Side-chain changes in a minibinder against a bacterial FMN reductase-like protein

The site on this bacterial NADPH-dependent FMN reductase-like domain-containing protein posed a problem of mixed chemistry. Its loops and helices presented small nonpolar side chains, a methionine and exposed backbone, alongside glutamate and arginine. A binder had to cover the nonpolar surface without leaving buried polar groups unpaired. All structures and binding outcomes described here came from a structure prediction model, and none was measured experimentally.

Target sequence: MRKYRLLAISGSLRAASLNSAVLRMAATLTPDDAQIHIYEGLADLPHFNPDLEGREAASVLDLRRRLRDADGVLIACPEYAHGLPGAFKNALDWVVASGEFVNKPVALINLFERSTWAPALLKETLAMMTANVVEPASVTLQLFSNKVSEDFIMADVKIAQALRSSLDALMQAIKEQETGT

Starting minibinder, 67 residues: SKHKRYTKEELLEVIEEMLRIARRRGNEFAIYILEAMKRRVEGGEDPRRVAEHLRALVKRHLGIRLP

Folding the sequences together gives this model.
């Protein structure tokens, strides 16, 4: 049986970020034929500079390798000032030309229904890189406050159901793409 | 596949043509990505994977449909 590799990326650098907590919860719900690795290198990336192509720092090469090796990507990204967090956009800039997102199945996890600007911008950015944003795997959770605890998230049956549904749909898209539908 | 399978040499020629168009239009984003694609082909990346990216790029950013 093939073991699928999923890369989970939080768009936040904050230790207490609920986006990161949601990804940790998703990792506890991983299907038997998959494994989830949570990307920890966001803070280590240098500022994007196209003059550095061909001379990339080790952290950039590591991001690209992890993306290249991933069968699918799960992203939970907060909304900062109607946009993407700067560190996360910086990571996307480093991979726009290298092609790791081409046809890559991606699930987008939006924590708050009222956060609409960042999800839209992220979808467009991923489309520019020709990623396969899997709509059935992309969910919006019904959190009403960013002050809920990680313990609340881990215990919430509705959040667990939404994350399981997201993972199942992502896995289905990965497997369908592998068989060359 | 219904897409043309480019040789390395053919793909480099297409990339150079797309670069001429992108430069004429002043599309710095397209120029940056096309230059990176050229390096990927010259560095030995599978031409089929680069061609897939190139088709998407030129359609979206230059309005050109490649076979």
């Amino acid at each position: 049986m093939r073991k699928y590799r999923l890369l989970a990326i939080s768009g936040s650098l904050r230790a207490a970020s609920l986006n990161s907590a949601v990804l940790r919860m998703a990792a506890t719900l991983t299907p038997d034929d998959a494994q989830i690795h949570i990307y920890e290198g966001l803070a280590d990336l240098p500022h994007f500079n196209p003059d550095l192509e061909g001379r990339e720092a080790a952290s950039v090469l590591d991001l690209r390798r992890r993306l290249r090796d991933a069968d699918g990507v799960l992203i939970a990204c907060p909304e900062y000032a109607h946009g993407l967090p700067g560190a996360f956009k910086n990571a996307l800039d480093w991979v726009v030309a290298s092609g790791e997102f081409v046809n890559k199945p991606v699930a987008l996890i939006n924590l708050f229904e009222r956060s609409t600007w960042a999800p839209a911008l992220l979808k467009e950015t991923l489309a520019m890189m020709t990623a396969n944003v899997v709509e059935p795997a992309s969910v919006t959770l019904q959190l009403f406050s960013n002050k809920v605890s990680e313990d609340f998230i881990m215990a919430d049956v509705k959040i667990a159901q939404a994350l399981r549904s997201s993972l199942d749909a992502l896995m289905q898209a990965i497997k369908e793409q592998e068989t060359g539908t | 596949s219904k897409h043309k399978r480019y040789t390395k040499e053919e793909l480099l020629e297409v990339i150079e043509e797309m670069l001429r168009i992108a430069r004429r239009r002043g599309n710095e984003f397209a120029i940056y990505i096309l230059e990176a694609m050229k390096r990927r082909v010259e560095g030995g990346e599978d031409p089929r994977r680069v061609a897939e990216h190139l088709r998407a790029l030129v359609k979206r950013h230059l309005g050109i449909r490649l076979p």

The binder met the target with its second and third helices. Each step applied mutations, chosen by a script, to the best design so far, called the baseline.

Step 1 put phenylalanine in place of Arg39 and glutamate in place of Ala56, and the design ranked about the same. On helix 2, the new ring lay against target Glu53, as the arginine had. On helix 3, Glu56 kept the alanine's contact with target Thr130 and also reached Val102. Contacts gained elsewhere, including a hydrogen bond from binder His61 to the backbone of target Met128, brought no net benefit, and the baseline stood.

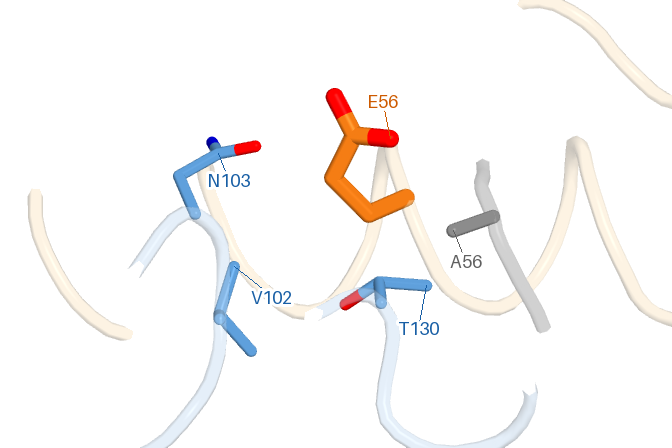
Glutamate (orange, new) in place of Ala56 (gray, old), with target Val102, Asn103 and Thr130 in blue. Only one of the repeated predictions is pictured each time, with dashes for its possible hydrogen bonds; a bond that most other predictions lack is treated as absent in the text.

In step 2, methionine in place of Arg40 and tyrosine in place of Ala56 were expected to reduce affinity. Arg40, on helix 2, had donated a hydrogen bond to the backbone of target Ala97 and rested against Ser98. A methionine side chain cannot donate that bond, and tyrosine may have crowded target Thr130. The variant could not be placed reliably on the target, so both explanations remained inferences.

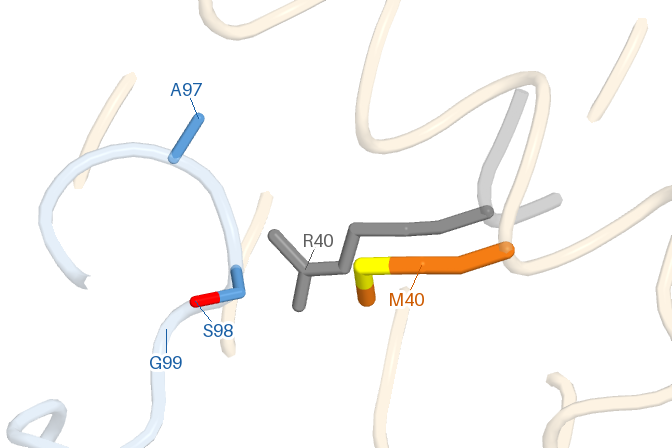
Methionine in place of Arg40, with target Ala97, Ser98 and Gly99.

Step 3 introduced tyrosine in place of His3 and leucine in place of Pro47; the design ranked better and became the baseline. Neither position, in a loop and helix 3 respectively, held a consistent target contact before or after, so direct contacts did not explain the gain. Leucine generally suits a helix better than proline and may have steadied helix 3, but its effect was not isolated.

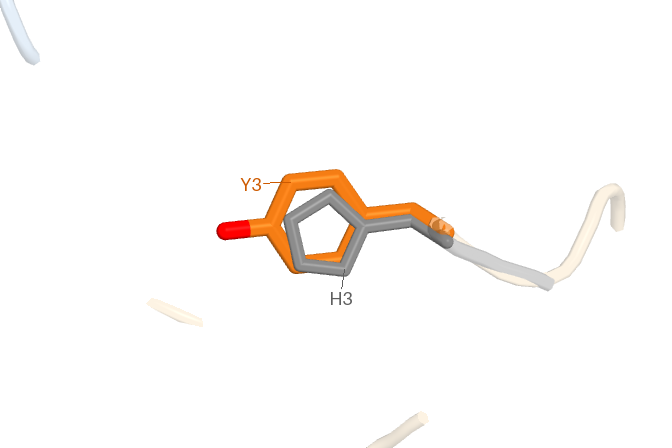
Tyrosine in place of His3, with the old binder laid onto the new pose and no target residue near enough to draw.

Step 4, with glutamate in place of Arg60 and isoleucine in place of His61, was inferior by the score. In the baseline, Arg60 on helix 3 formed a salt bridge with target Glu124, hydrogen-bonded to the Ala127 backbone and lay against Ala127, Met128 and Thr130. Binder His61 touched target Met128 and bonded to its backbone. The variant's position was uncertain, but the mutations plausibly removed these hydrogen bonds and set a negative charge against Glu124.

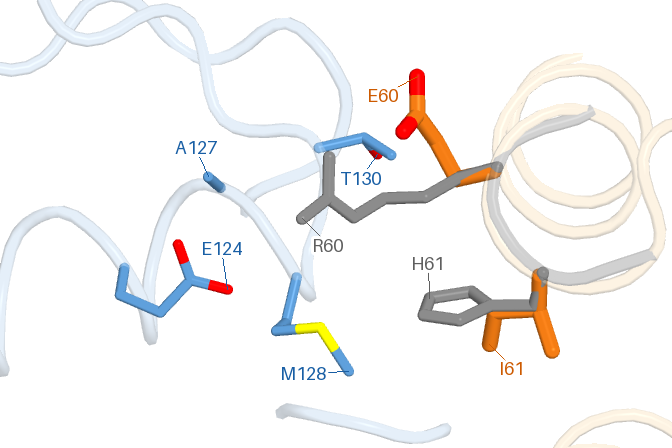
Glutamate in place of Arg60 and isoleucine in place of His61, laid onto the earlier design's pose, with target Glu124, Ala127, Met128 and Thr130.

In step 5, tyrosine in place of both Arg49 and His53 ranked worse. From helix 3, Arg49 had leaned on target Arg68 despite their like charges, while His53 sat against target Gly99 and Val102. Any relief from removing that repulsion may have been outweighed by a poor fit of the larger ring at position 53, although no dependable binding arrangement emerged to confirm this.

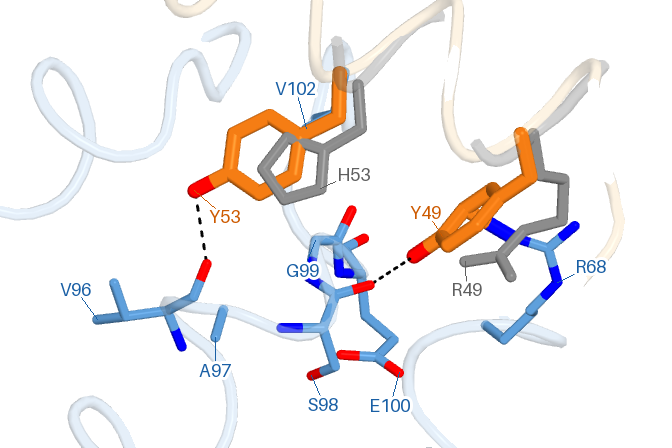
Tyrosine in place of His53 and of Arg49, with target Arg68, Val96, Ala97, Ser98, Gly99, Glu100 and Val102.

Valine in place of Ile33 and alanine in place of Val58, tried in step 6, were expected to enhance affinity, and both were carried forward. Ile33 on helix 2 had touched target Val96 and Ala97, whereas the shorter valine touched only Ala97. Binder Phe29 newly reached target Met128, perhaps because the smaller neighbour let the helix settle differently. Position 58, on helix 3, made no lasting target contact, though an indirect contribution could not be excluded.

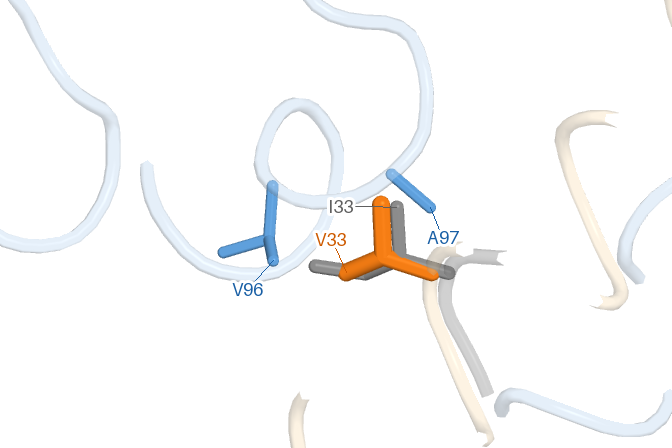
Valine in place of Ile33, with target Val96 and Ala97.

Step 7 combined methionine in place of Arg40 with isoleucine in place of Arg49, and ranked far worse. Arg40 had been hydrogen-bonding to the backbones of target Ala97 and Ser98, and Arg49 had lain against target Arg68. The prediction gave no trustworthy placement for the variant. As in step 2, losing arginine's hydrogen-bond donors at position 40 was a likely cause, but the accompanying mutation may have shared in the loss.

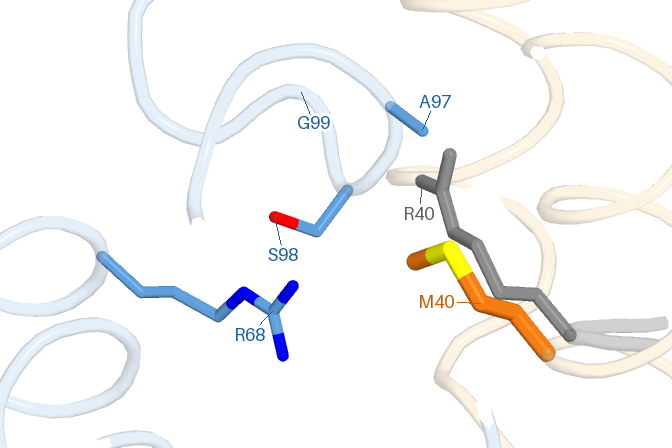
Methionine in place of Arg40, with target Arg68, Ala97, Ser98 and Gly99.

Step 8 put glutamate in place of Arg5 and alanine in place of Val41, giving a design that was superior by the score and became the baseline. Neither loop position 5 nor helix 2 position 41 engaged the target consistently in either form, which left the result unexplained by contacts. Alanine favors helices more than valine does and might have steadied the segment bearing Arg40.

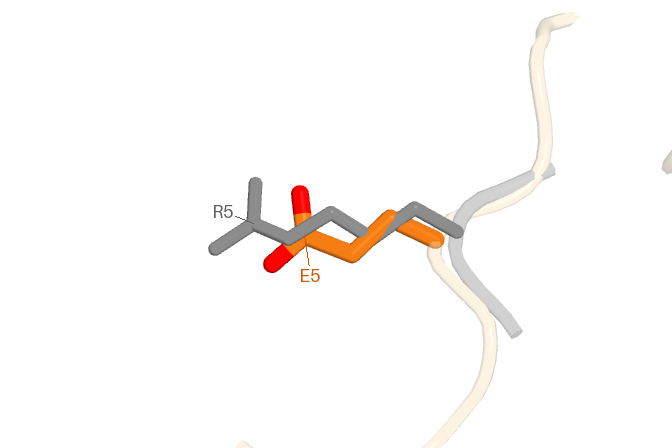
Glutamate in place of Arg5, with no target residue near enough to draw.

In step 9, valine in place of Arg40 and isoleucine in place of Arg60 were expected to reduce affinity sharply. Val40 lost the arginine's hold on target Ala97 and Ser98. Ile60 lay against target Met128 and Thr130 but offered neither the salt bridge to Glu124 nor the hydrogen bond to Ala127. New packing by binder Tyr32 and Ala36 around target Glu53 apparently could not compensate for the lost polar interactions.

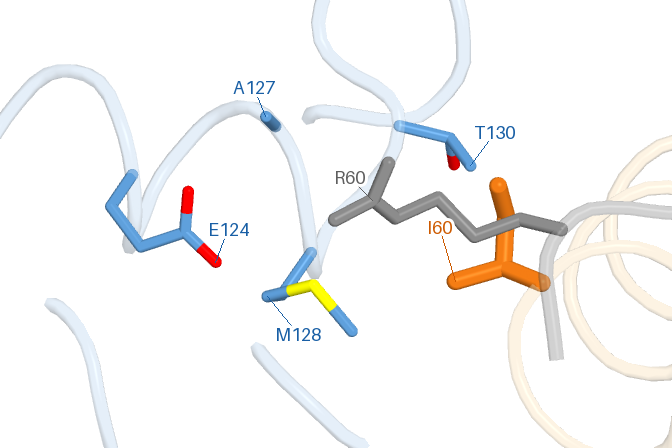
Isoleucine in place of Arg60, with target Glu124, Ala127, Met128 and Thr130.

With tryptophan in place of Phe29 and tyrosine in place of Arg40, step 10 ranked far worse. On helix 2, Trp29 covered target Val96 and Met128 as phenylalanine had. Tyr40 still touched target Ser98 but hydrogen-bonded to Glu53 and Arg64 instead of the Ala97 and Ser98 backbone, and binder Glu45 gained a salt bridge with target Arg68. This suggested that the particular backbone bonds mattered more than polar contacts in general, although tryptophan's bulk may also have carried a cost.

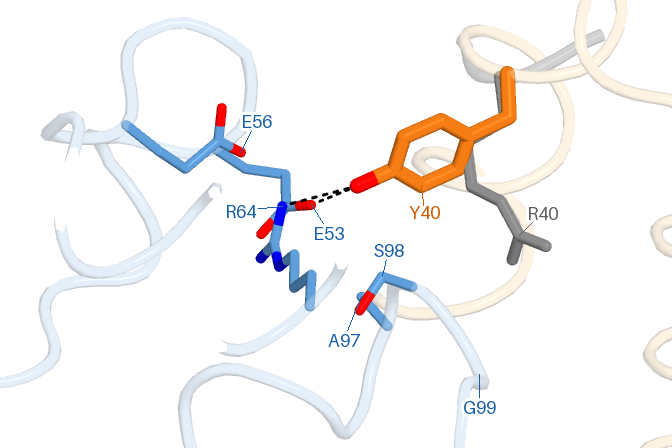
Tyrosine in place of Arg40, with target Glu53, Glu56, Arg64, Ala97, Ser98 and Gly99.

Step 11 introduced histidine in place of Tyr32 and phenylalanine in place of His53, and was markedly inferior by the score. Tyr32 on helix 2 had rested on target Pro50 and Ala97 and hydrogen-bonded to Glu53. Binder His53 had fitted against target Ala97, Gly99 and Val102. The variant's binding geometry was unresolved. Histidine may have been too short to stand in for tyrosine, and a larger ring at position 53 may again have fitted poorly.

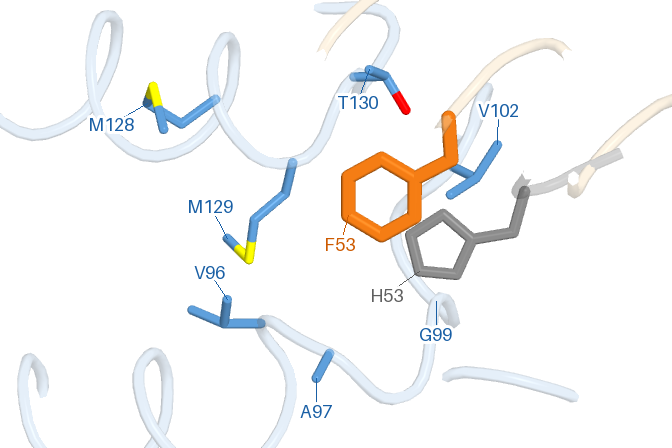
Phenylalanine in place of His53, with target Val96, Ala97, Gly99, Val102, Met128, Met129 and Thr130.

Tyrosine in place of both Val33 and Glu52, in step 12, was expected to reduce affinity greatly. Val33 had sat against target Ala97, while Glu52 on helix 3 had touched target Val102 and hydrogen-bonded to Asn103. No reliable complex was predicted. Together with step 6, the result was consistent with limited room at position 33, but disrupting the bond to Asn103 could also have accounted for it.

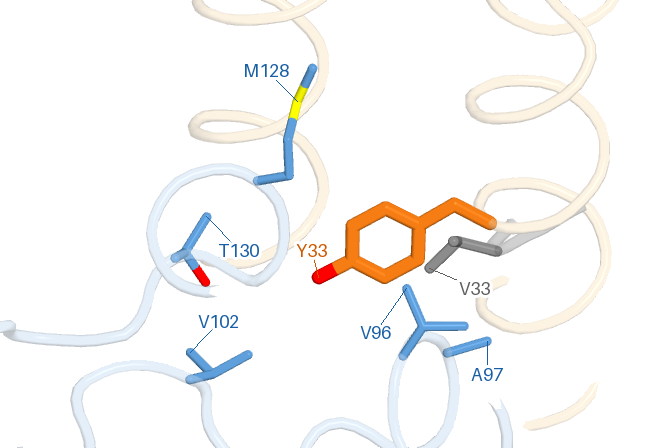
Tyrosine in place of Val33, with target Val96, Ala97, Val102, Met128 and Thr130.

Step 13 put arginine in place of Phe29 and glutamine in place of Tyr32, and the design ranked far worse. Arg29 kept contact with target Met128 and formed a salt bridge with Glu124 but left Val96, while Gln32 found no stable partner. The binder shifted, losing the backbone bonds made by Arg40 and the bond from its Glu52 to target Asn103. The aromatic pair therefore seemed to help hold the polar contacts in register.

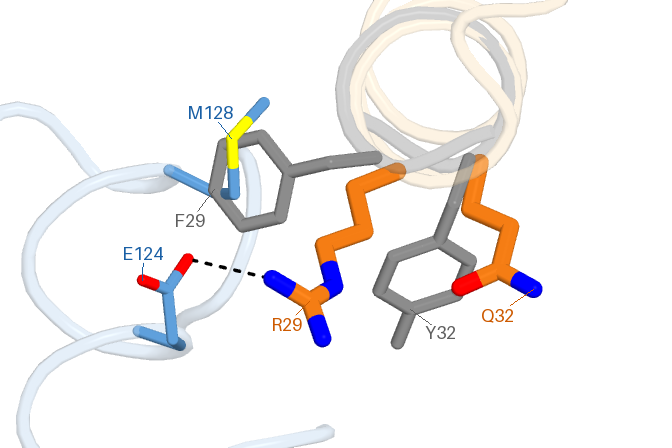
Arginine in place of Phe29 and glutamine in place of Tyr32, with target Glu124 and Met128 and the old binder laid onto the new pose.

In step 14, arginine in place of Glu28 and leucine in place of Met37 ranked better, and both were kept. Neither helix 2 position had a persistent target contact before or after. Elsewhere, binder Ala36 came against target Ala97 as binder His53 left it. A small adjustment of helix packing was possible, but the contacts did not establish a cause.

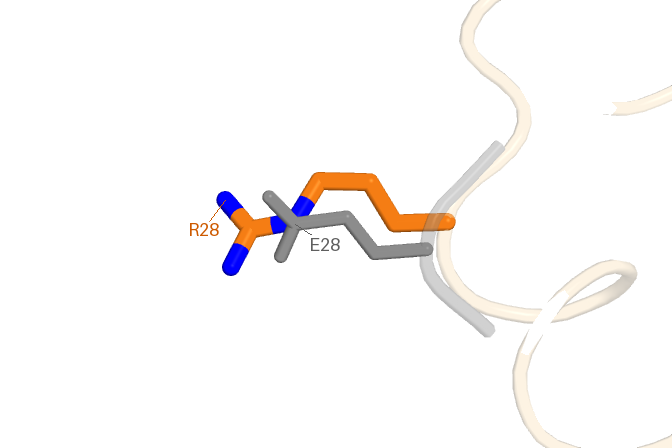
Arginine in place of Glu28, with no target residue near enough to draw.

Step 15, with lysine in place of Arg39 and glutamate in place of Arg65, was about equivalent by the score, and the baseline was retained. Arg39 had only grazed target Glu53, so little appeared to be lost when lysine held no contact there. Loop position 65 had no regular target partner with either charge.

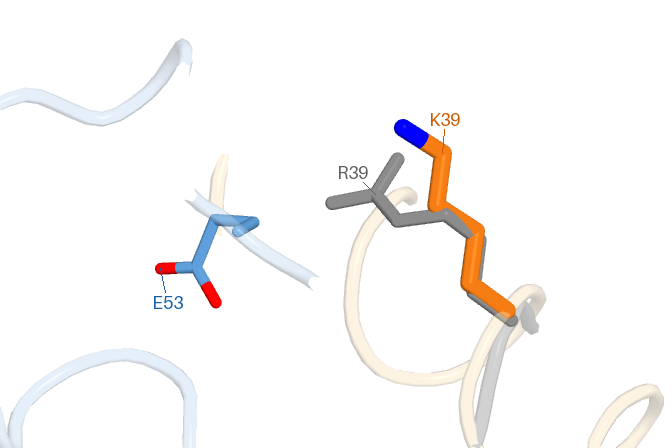
Lysine in place of Arg39, with target Glu53.

The best design was that of step 14, which held the mutations from steps 3, 6, 8 and 14. It ranked far better than the starting binder, and its interface was predicted with confidence.

Final sequence: SKYKEYTKEELLEVIEEMLRIARRRGNRFAIYVLEALKRRAEGGEDLRRVAEHLRALAKRHLGIRLP

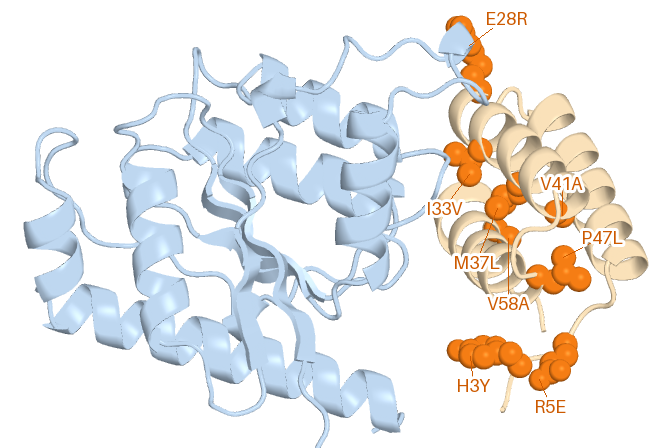
The whole final complex, with the target in pale blue, the binder in pale orange and side chains that differ from the start as orange spheres.

On binder helix 2, the predictions favored aromatic Phe29 and Tyr32 over target Val96, Ala97 and Met128, small side chains at positions 33 and 36, and Arg40 as a donor to the backbone of target Ala97 and Ser98. On helix 3, they favored Glu52 bonded to target Asn103 and a compact His53 against target Gly99 and Val102. Further along, they favored Arg60 paired with target Glu124 and the Ala127 backbone, and His61 bonded to the backbone of target Met128. Because mutations came in pairs, each preference remained an inference.

Every variant lacking Arg40 ranked worse, as did those that replaced Arg60, removed the aromatic pair, or put larger rings at positions 33 or 53. Position 39 tolerated the changes tried. Overall, the predictions favored preserving the backbone hydrogen bonds and aromatic packing, avoiding added bulk against the target loop around Ala97, and seeking gains mainly in the positions behind and around the interface.